# Designing a minibinder against MoxJ

The target is protein MoxJ from Alphaproteobacteria.

Target sequence: MLIDFRQVCGAGAAALALASPALADTTNLRVCASTKDAPFSDAQGAGFENKIAQVLADEMGATLDLVMLEKDAIYLVRDGIEKDLCDVLVGVDAGDERLLTTRPYYRSGYAFVTRQDRNFEGDKWQDVDQEGFDTFSYRLHSPAETILKYTGRYEYNLIYQASLTNFEDRRNKYTQVEASRVITEVADGGADLAIVFAPEAARYVRDSREPLRMTLITNEIERSDGVIIPLQYSQSVGVSKTHPELLGPIEQALQSGKARIDAILTEEGIPLLPSS

Starting binder: SKYQKIFQSAVKLALIRFDVLRELAEDDNKEEFEEIDKELEELLKADADDPAKRKELVDEFDDIERRLHELDPNVPPDADEVPFNLDGVDKDVN

In silico complex, binder last:
């Protein structure tokens, strides 16, 4: 995962107005999320990671405090965690060195998305190299670029991929290609195949009016120098390094809330791999 | 021409990557980011349809891509990056 596009959801907390003699300890679970990271998180709290955050708070007996940032998810560590606005990110890659990470709570991977009527056959990254599949949509800064480079399809796709951005005179007017756009391009026939991180695409595949097919990629990219670029990733909860005491309780909440979390993920349509 | 459009598209996508990395880095590596910014602006204006300059422009772009990967804290070291390649564009581009 080259750049983290995770997001967050809106606020909710009760404040006790009157001093209680034995102080009712209403612990807040402060979770950062982005308003700009659907389907993980959105401004309305309807993202699947927003729902998982609520499960964690419920299992901990805490009040969820969603700290929403109007920034792309890649800024949540720097602008949320590191500025002490929140303590937790619900979805990070296991082992992210900027954070303490829990044991993974789900595993998924990169996938191909095609129109169902194309009868795409393939579950290896090399399988993008088929007759009739010439135009590819993907999120910038992802292993999809490597796949296309290694199959010789990157350069010929650049005019199309650039057309999905809105490059003007000011470079900061361009943002990442929207996750929904990557999928609707396939549904509408603008792209033959999308290469996507499945959790990022699952909702749009599920809800597409045009029937779509999502196929997990089952192998890894092996570079000629022996370096392995994985296409499957384990997802953890990230915790601020300044609050290591939260790691244990969150681990326990992930275990006690597992059935609810799994239901959220499967209702989203996310293809789940065995946890490690 | 098609060469020029493809090259300009590659430079535009690299500029998007550059802007993200620069913002993430804040003040770290400021001089390196300023150098890359100037080089990308020059490449955006370059004429990739000139066969005499094409190899030099592609080499410069590949160098910028390697430097961007080195500046990206979330990318593995760039030990075997696939070079930008337009060798077949004049013959078989669809």
């Amino acid at each position: 995962m080259l750049i983290d596009f995770r997001q967050v959801c809106g606020a909710g907390a009760a404040a006790l107005a009157l001093a209680s003699p034995a102080l009712a300890d209403t612990t807040n679970l402060r979770v950062c999320a982005s308003t700009k990271d659907a389907p993980f998180s959105d401004a309305q709290g309807a993202g699947f990671e927003n729902k998982i955050a609520q499960v964690l708070a419920d299992e901990m007996g805490a009040t969820l405090d969603l700290v929403m940032l109007e920034k792309d998810a890649i800024y949540l560590v720097r602008d949320g965690i590191e500025k002490d606005l929140c303590d937790v990110l619900v979805g990070v890659d296991a082992g992210d060195e900027r954070l303490l990470t829990t044991r993974p709570y789900y595993r998924s991977g990169y996938a191909f998305v095609t129109r169902q009527d194309r009868n795409f056959e393939g579950d290896k990254w090399q399988d993008v190299d088929q007759e009739g599949f010439d135009t590819f949509s993907y999120r910038l800064h992802s292993p999809a670029e490597t796949i296309l480079k290694y199959t010789g399809r990157y350069e010929y796709n650049l005019i199309y991929q650039a057309s999905l951005t809105n490059f003007e005179d000011r470079r900061n007017k361009y943002t990442q290609v929207e996750a929904s756009r990557v999928i609707t391009e396939v549904a509408d026939g603008g792209a033959d195949l999308a290469i996507v991180f499945a959790p990022e695409a699952a909702r749009y595949v599920r809800d597409s009016r045009e029937p779509l097919r999502m196929t997990l990629i089952t192998n890894e990219i092996e570079r000629s120098d022996g370096v392995i670029i994985p296409l499957q990733y384990s997802q953890s909860v990230g915790v601020s390094k300044t609050h290591p005491e939260l790691l244990g309780p969150i681990e326990q909440a992930l275990q006690s809330g597992k059935a609810r979390i799994d239901a959220i993920l499967t209702e989203e349509g996310i293809p789940l791999l065995p946890s490690s | 021409s098609k060469y020029q459009k493809i090259f300009q598209s590659a430079v535009k996508l690299a500029l998007i990557r550059f802007d993200v990395l620069r913002e993430l880095a804040e003040d770290d590596n400021k001089e390196e980011f300023e150098e890359i910014d100037k080089e990308l602006e020059e490449l955006l204006k370059a004429d990739a349809d000139d066969p005499a300059k094409r190899k030099e422009l592609v080499d410069e772009f590949d160098d910028i891509e390697r430097r961007l990967h080195e500046l990206d804290p979330n990318v593995p070291p760039d030990a075997d990056e696939v070079p930008f390649n337009l060798d077949g564009v004049d013959k078989d581009v669809n």

Every structure and binding outcome here is computed rather than measured.

## Candidate 1

Do D19Y and V82D make a better binder than the starting design, our first baseline?

Prediction: No, a far poorer one. The binder's loop residue V82 rests against target K149 and Y150, while its D19, in helix 1, has no steady partner. The variant cannot be placed reliably, so its contacts are unknown. Putting a charge in place of the nonpolar valine may be costly, but either substitution could be responsible.

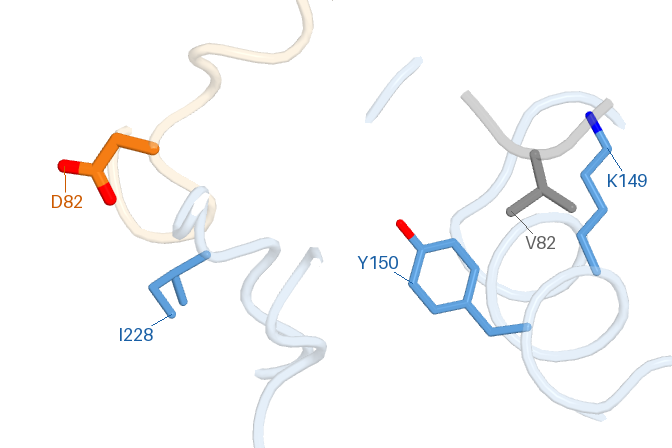
V82D overlaid on the earlier pose near target K149 and Y150, with the old side chain gray, the new one orange and target residues blue. Here and below, any dashes link polar atoms that lie close in one sampled model; a bond that most other predictions lack is treated as absent in the text.

## Candidate 2

Do A10E, L15F, V82A and V89I do anything to binding?

Prediction: Yes, they weaken it. In helix 1, E10 gains a hydrogen bond to target Y154, and F15 reaches target R170 as well as F167. In the loop, I89 moves from target Y156 to E155, A82 loses its hold on target K149 and Y150, and E81 loses its salt bridge to that lysine. The loop's losses may outweigh the helix's gains.

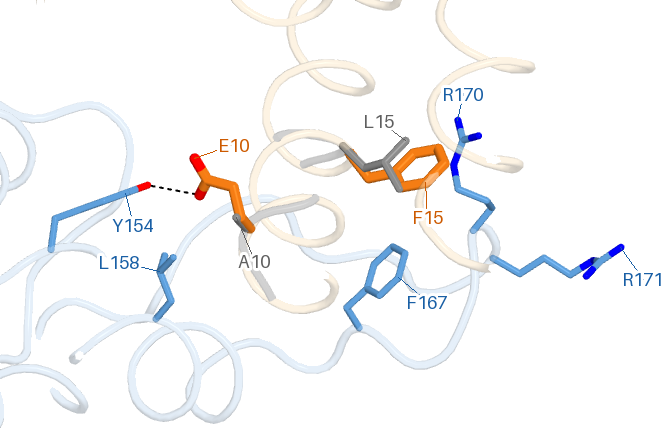
L15F and A10E with target Y154, L158, F167 and R170.

## Candidate 3

What is the verdict on K12R, E65S, N74D and E81A?

Prediction: Neutral, with binding about unchanged. R12 lies against target F167 as the lysine did, and S65 and D74 have no steady partners. A81 gives up the salt bridge to target K149, while binder D78 forms one with target R223, perhaps compensating.

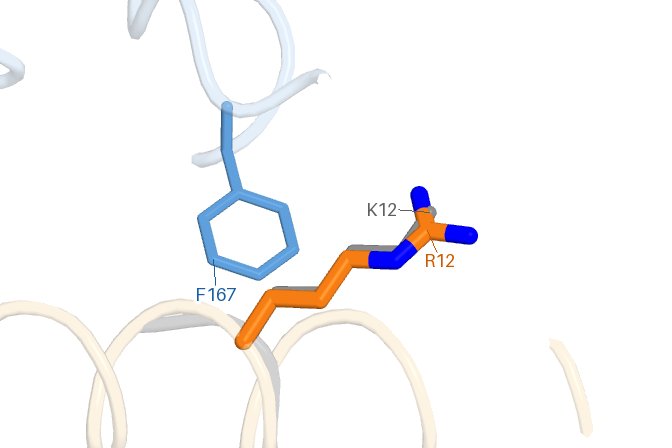
K12R beside target F167.

## Candidate 4

Is the D80Y, V82W variant expected to bind more strongly?

Prediction: No, it appears comparable. Y80 loses a hydrogen bond to target S224 but removes a negative charge near target D225. W82 keeps valine's contacts and adds a hydrogen bond to target Y150, so this site seems to accommodate a large aromatic side chain.

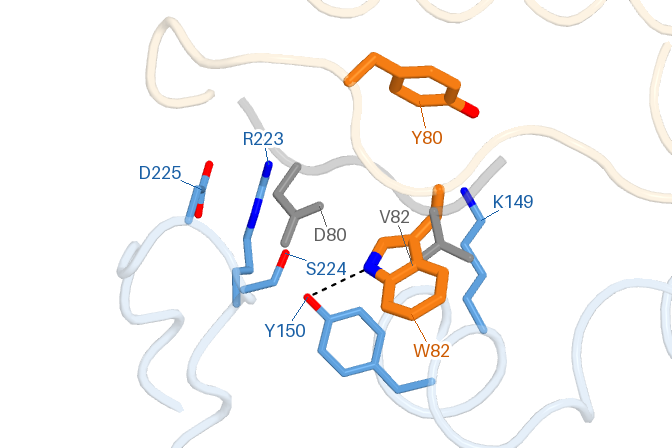
V82W and D80Y with target K149, Y150, S224 and D225.

## Candidate 5

Do N74T and A79V gain or lose predicted affinity?

Prediction: Neither; affinity is roughly conserved. In the loop, T74 picks up target I3, and V79 only grazes target R223, as alanine did. Binder E81 again loses its salt bridge, which looks dispensable.

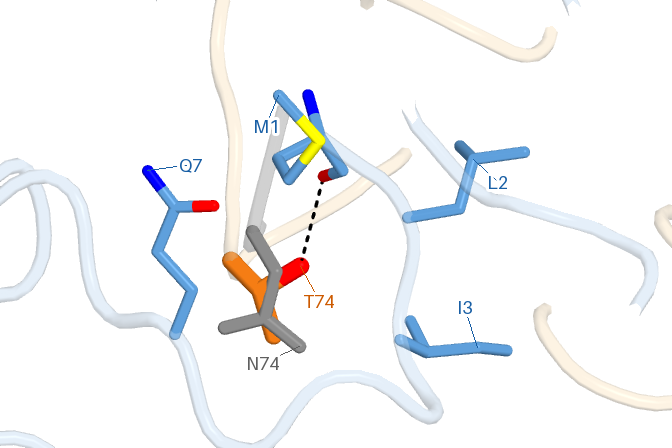
N74T near target I3.

## Candidate 6

Do K12F, D19R, E26K and N85S make a better binder?

Prediction: No, a much poorer one. F12, K26 and S85 keep their contacts with target F167, R78 and E155, respectively. R19 adds hydrogen bonds to the target backbone at R171 and N172. These contacts do not explain the drop, although K26 does put a positive charge beside an arginine.

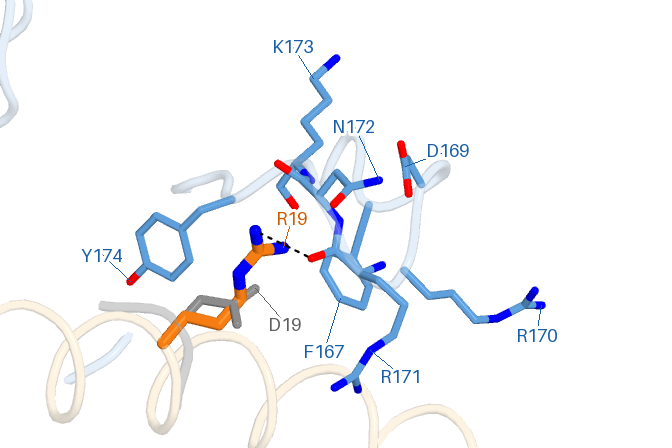
D19R beside target R171 and N172.

## Candidate 7

Do E26G, E41D, E65V and A79D affect binding?

Prediction: Not really, they are neutral. D41 in helix 2 forms a salt bridge with target R170, and D79 hydrogen-bonds to target Y150. G26 largely lets go of target R78, V65 has no steady partner, and E81 loses its salt bridge. Gains and losses may cancel.

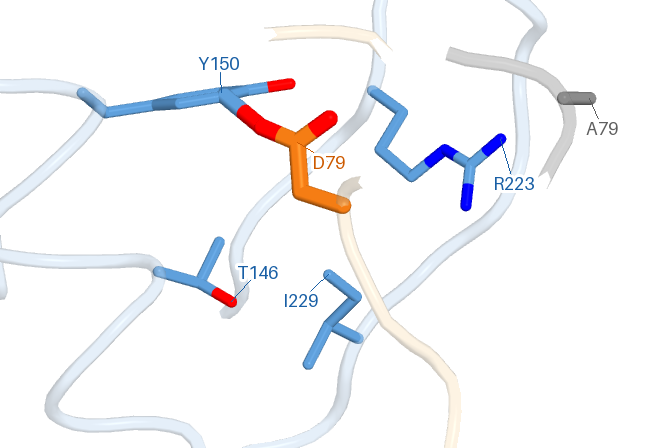
A79D near target Y150 and R223, with the old binder overlaid on the new pose.

## Candidate 8

What is the verdict on E41K, E65Q, N74Q and P76T?

Prediction: Favourable, as binding improves. K41 and Q65, in helices 2 and 3, have no steady partners. Previously unengaged loop positions now brush the target, Q74 around I229 and P230, and T76 at T146.

The pose shifts: binder A10 meets target L158, V20 meets target H141, and E23 forms a salt bridge with target K173, although L24 leaves target Y75. Replacing the rigid proline may let the loop settle differently, but no substitution is tested alone. All four enter the baseline.

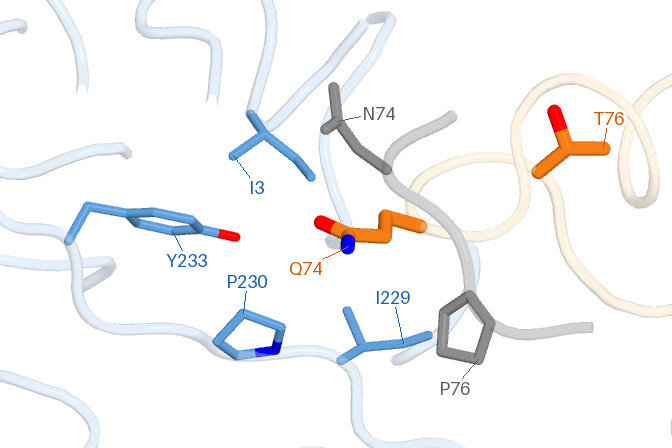
N74Q and P76T near target I229, P230 and Y233, with the old binder overlaid on the new pose.

## Candidate 9

Is the V75Y, V89A variant predicted to bind more strongly than this baseline?

Prediction: No, it appears to bind far more weakly. The loop's V75 sits against target H141 and S142, whereas Y75 finds no steady partner and the binder adopts a different pose. A89 trades a faint touch on target Y156 for one on target D93. Tyrosine may be too bulky for the valine's site.

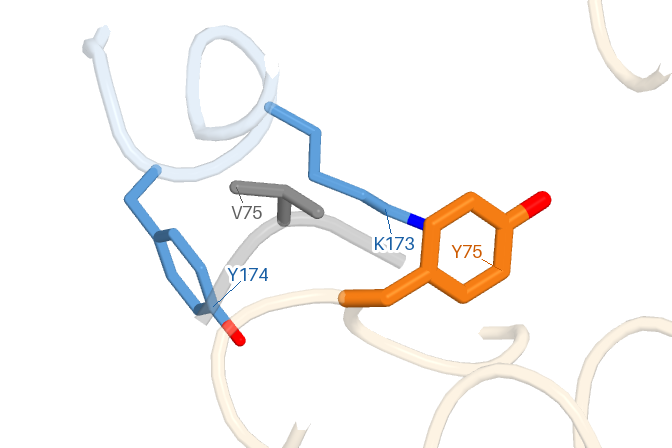
V75Y with target K173 and Y174, the old binder overlaid on the new pose.

## Candidate 10

Do D72K and V75F gain or lose predicted affinity?

Prediction: They lose a great deal. Binder D72 hydrogen-bonds to target H141, which V75 also touches. Neither replacement keeps a steady contact, and the pose shifts. Lysine cannot accept a hydrogen bond through its side chain as aspartate does, and a second aromatic at 75 again accompanies a large loss.

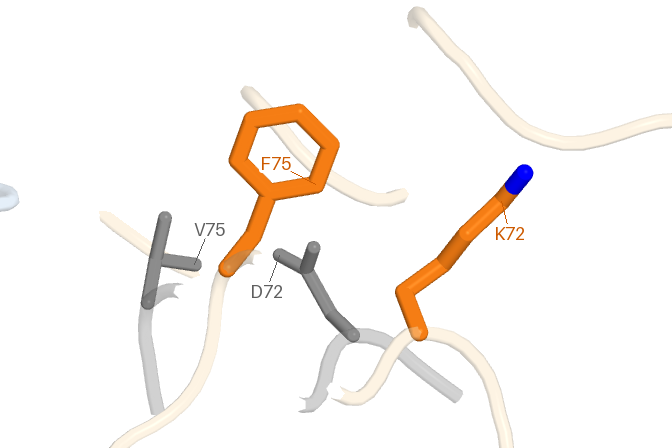
V75F and D72K, with the old binder overlaid on the new pose and no target residue close enough to draw.

## Candidate 11

Do K5E and F84L make a better binder?

Prediction: Yes, they do. E5 in helix 1 touches target I159 just as lysine did. In the loop, F84 touches target Y154, E155 and L158, while L84 retains only E155. The contacts do not explain the gain, though the smaller side chain or reversed charge may suit this surface. Both substitutions join the baseline.

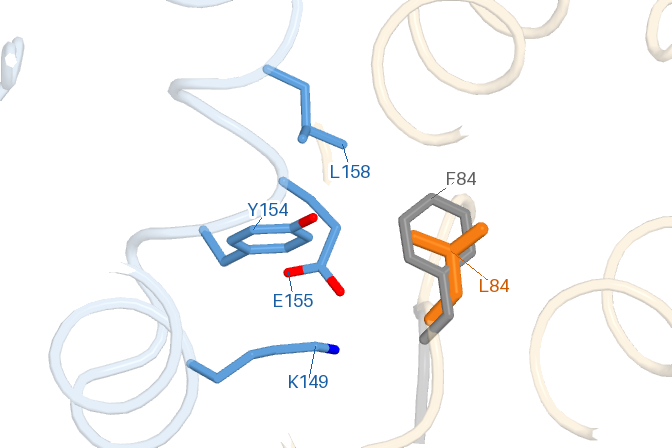
F84L with target Y154, E155 and L158.

## Candidate 12

Do D80E and N85D do anything to binding?

Prediction: Yes, they weaken it. Position 80 has no steady partner before or after. D85 keeps the backbone hydrogen bond to target E155 but brings a negative charge toward that glutamate, which may be unfavourable. Nearby, binder V82 loses its backbone hydrogen bond to target K149.

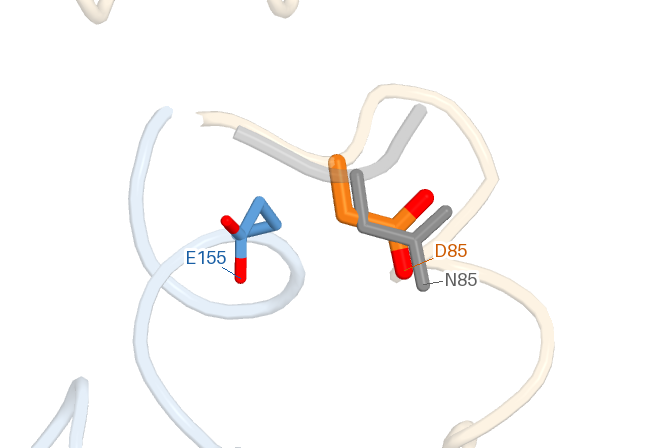
N85D beside target E155.

## Candidate 13

What is the verdict on E5K, Q74N, T76P and L84F?

Prediction: Unfavourable, with much weaker binding. All four restore starting residues. K5 still touches target I159, N74 hydrogen-bonds to target R98, P76 loses its light touch on target T146, and F84 regains target Y154 and L158. However, the pose shifts, and binder A10, L13 and I16 each lose a partner. The retained K41 and Q65 seem insufficient to preserve the earlier gains.

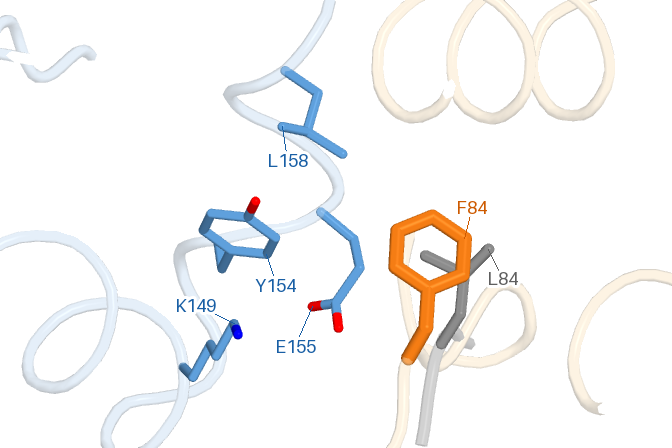
L84F with target Y154, E155 and L158.

## Candidate 14

Is the R17K, D63L variant predicted to bind more strongly?

Prediction: No, it appears to bind more weakly. K17 in helix 1 keeps arginine's contact with target H141 and salt bridge to target E145, while position 63 in helix 3 stays unengaged. Yet the pose shifts, and binder D72 loses its hydrogen bond to target H141. Arginine's broad, flat end may organize this area better, though D63L could also contribute.

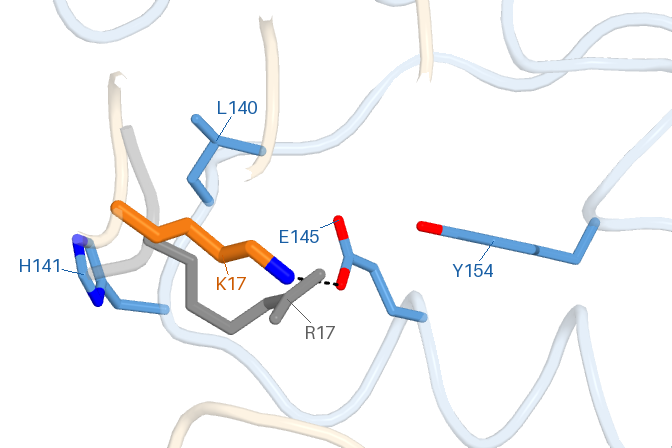
R17K with target H141 and E145.

## Candidate 15

Do R17Q, V75Q, P77D and K91R gain or lose predicted affinity?

Prediction: They lose affinity. Uncharged Q17 gives up the salt bridge to target E145, and Q75 leaves target H141 and S142. D77 loses proline's contacts with target E145 and K149, and R91 loses a backbone hydrogen bond to target Y156. The pose shifts, and any of these losses could matter.

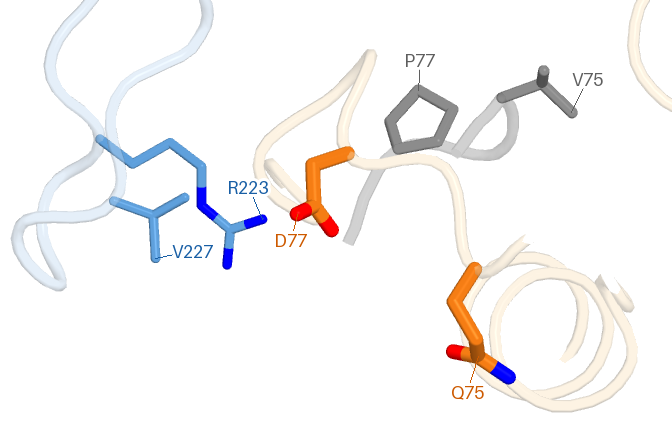
V75Q and P77D with target R223 and V227, the old binder overlaid on the new pose.

## Candidate 16

Do L13Y and V89I make a better binder?

Prediction: No, a far poorer one. L13 in helix 1 nestles against target L140, Q161 and A162. Y13 reaches target Y138 and T165 but leaves A162, while I89 moves from target E155 to Y156. The pose shifts, separating binder R17 from target H141. The larger ring may push the helix out of place.

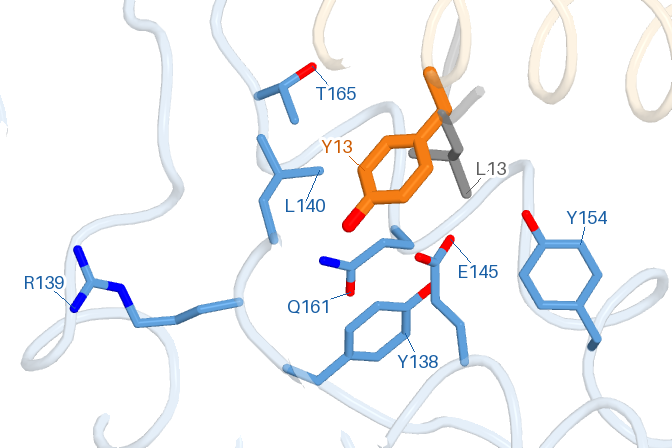
L13Y among target Y138, L140, Q161 and T165.

## The resulting design

Candidate 11 is the best overall, carrying K5E, E41K, E65Q, N74Q, P76T and F84L. It is predicted to bind far better than the start, with a confidently modelled interface.

Final binder: SKYQEIFQSAVKLALIRFDVLRELAEDDNKEEFEEIDKELKELLKADADDPAKRKELVDEFDDIQRRLHELDPQVTPDADEVPLNLDGVDKDVN

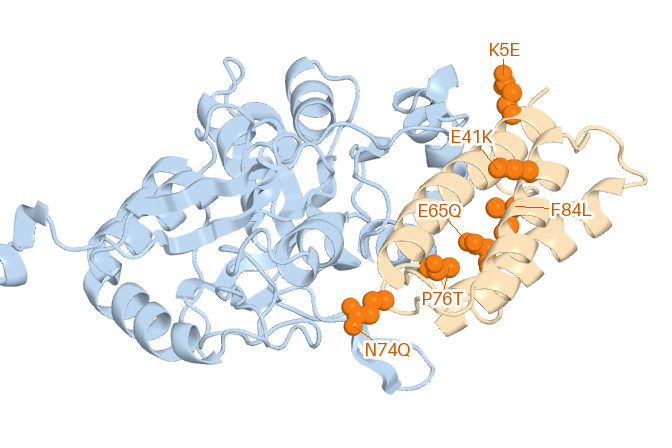
The final complex, with the target pale blue, the binder pale orange and side chains that differ from the start as orange spheres.

## What MoxJ wants from a binder

Because substitutions come in groups, preferences at single positions remain inferences.

Along helix 1, the predictions favor small residues at 9 and 10 against target L158, and aliphatic L13 and I16 against target L140. They also favor a cluster around target H141: compact V20 and V75, the hydrogen-bond acceptor D72, and R17, which pairs with target E145. Binder E23 adds polar links to target Y75 and K173.

In the long loop, they favor P77 against target E145 and K149, and a hydrophobic residue of at least valine's size at 82 against target K149 and Y150. Backbone hydrogen bonds tie the rest of the loop to target E155 and Y156. Q74 with T76, and E5 with L84, belong to the improving sets.

The predictions argue against tyrosine at 13, aromatics or glutamine at 75, lysine at 72, aspartate at 82 or 85, and replacing R17 or D19. Extra contacts alone do not reliably help, especially when helix 1 shifts and loses those it already has.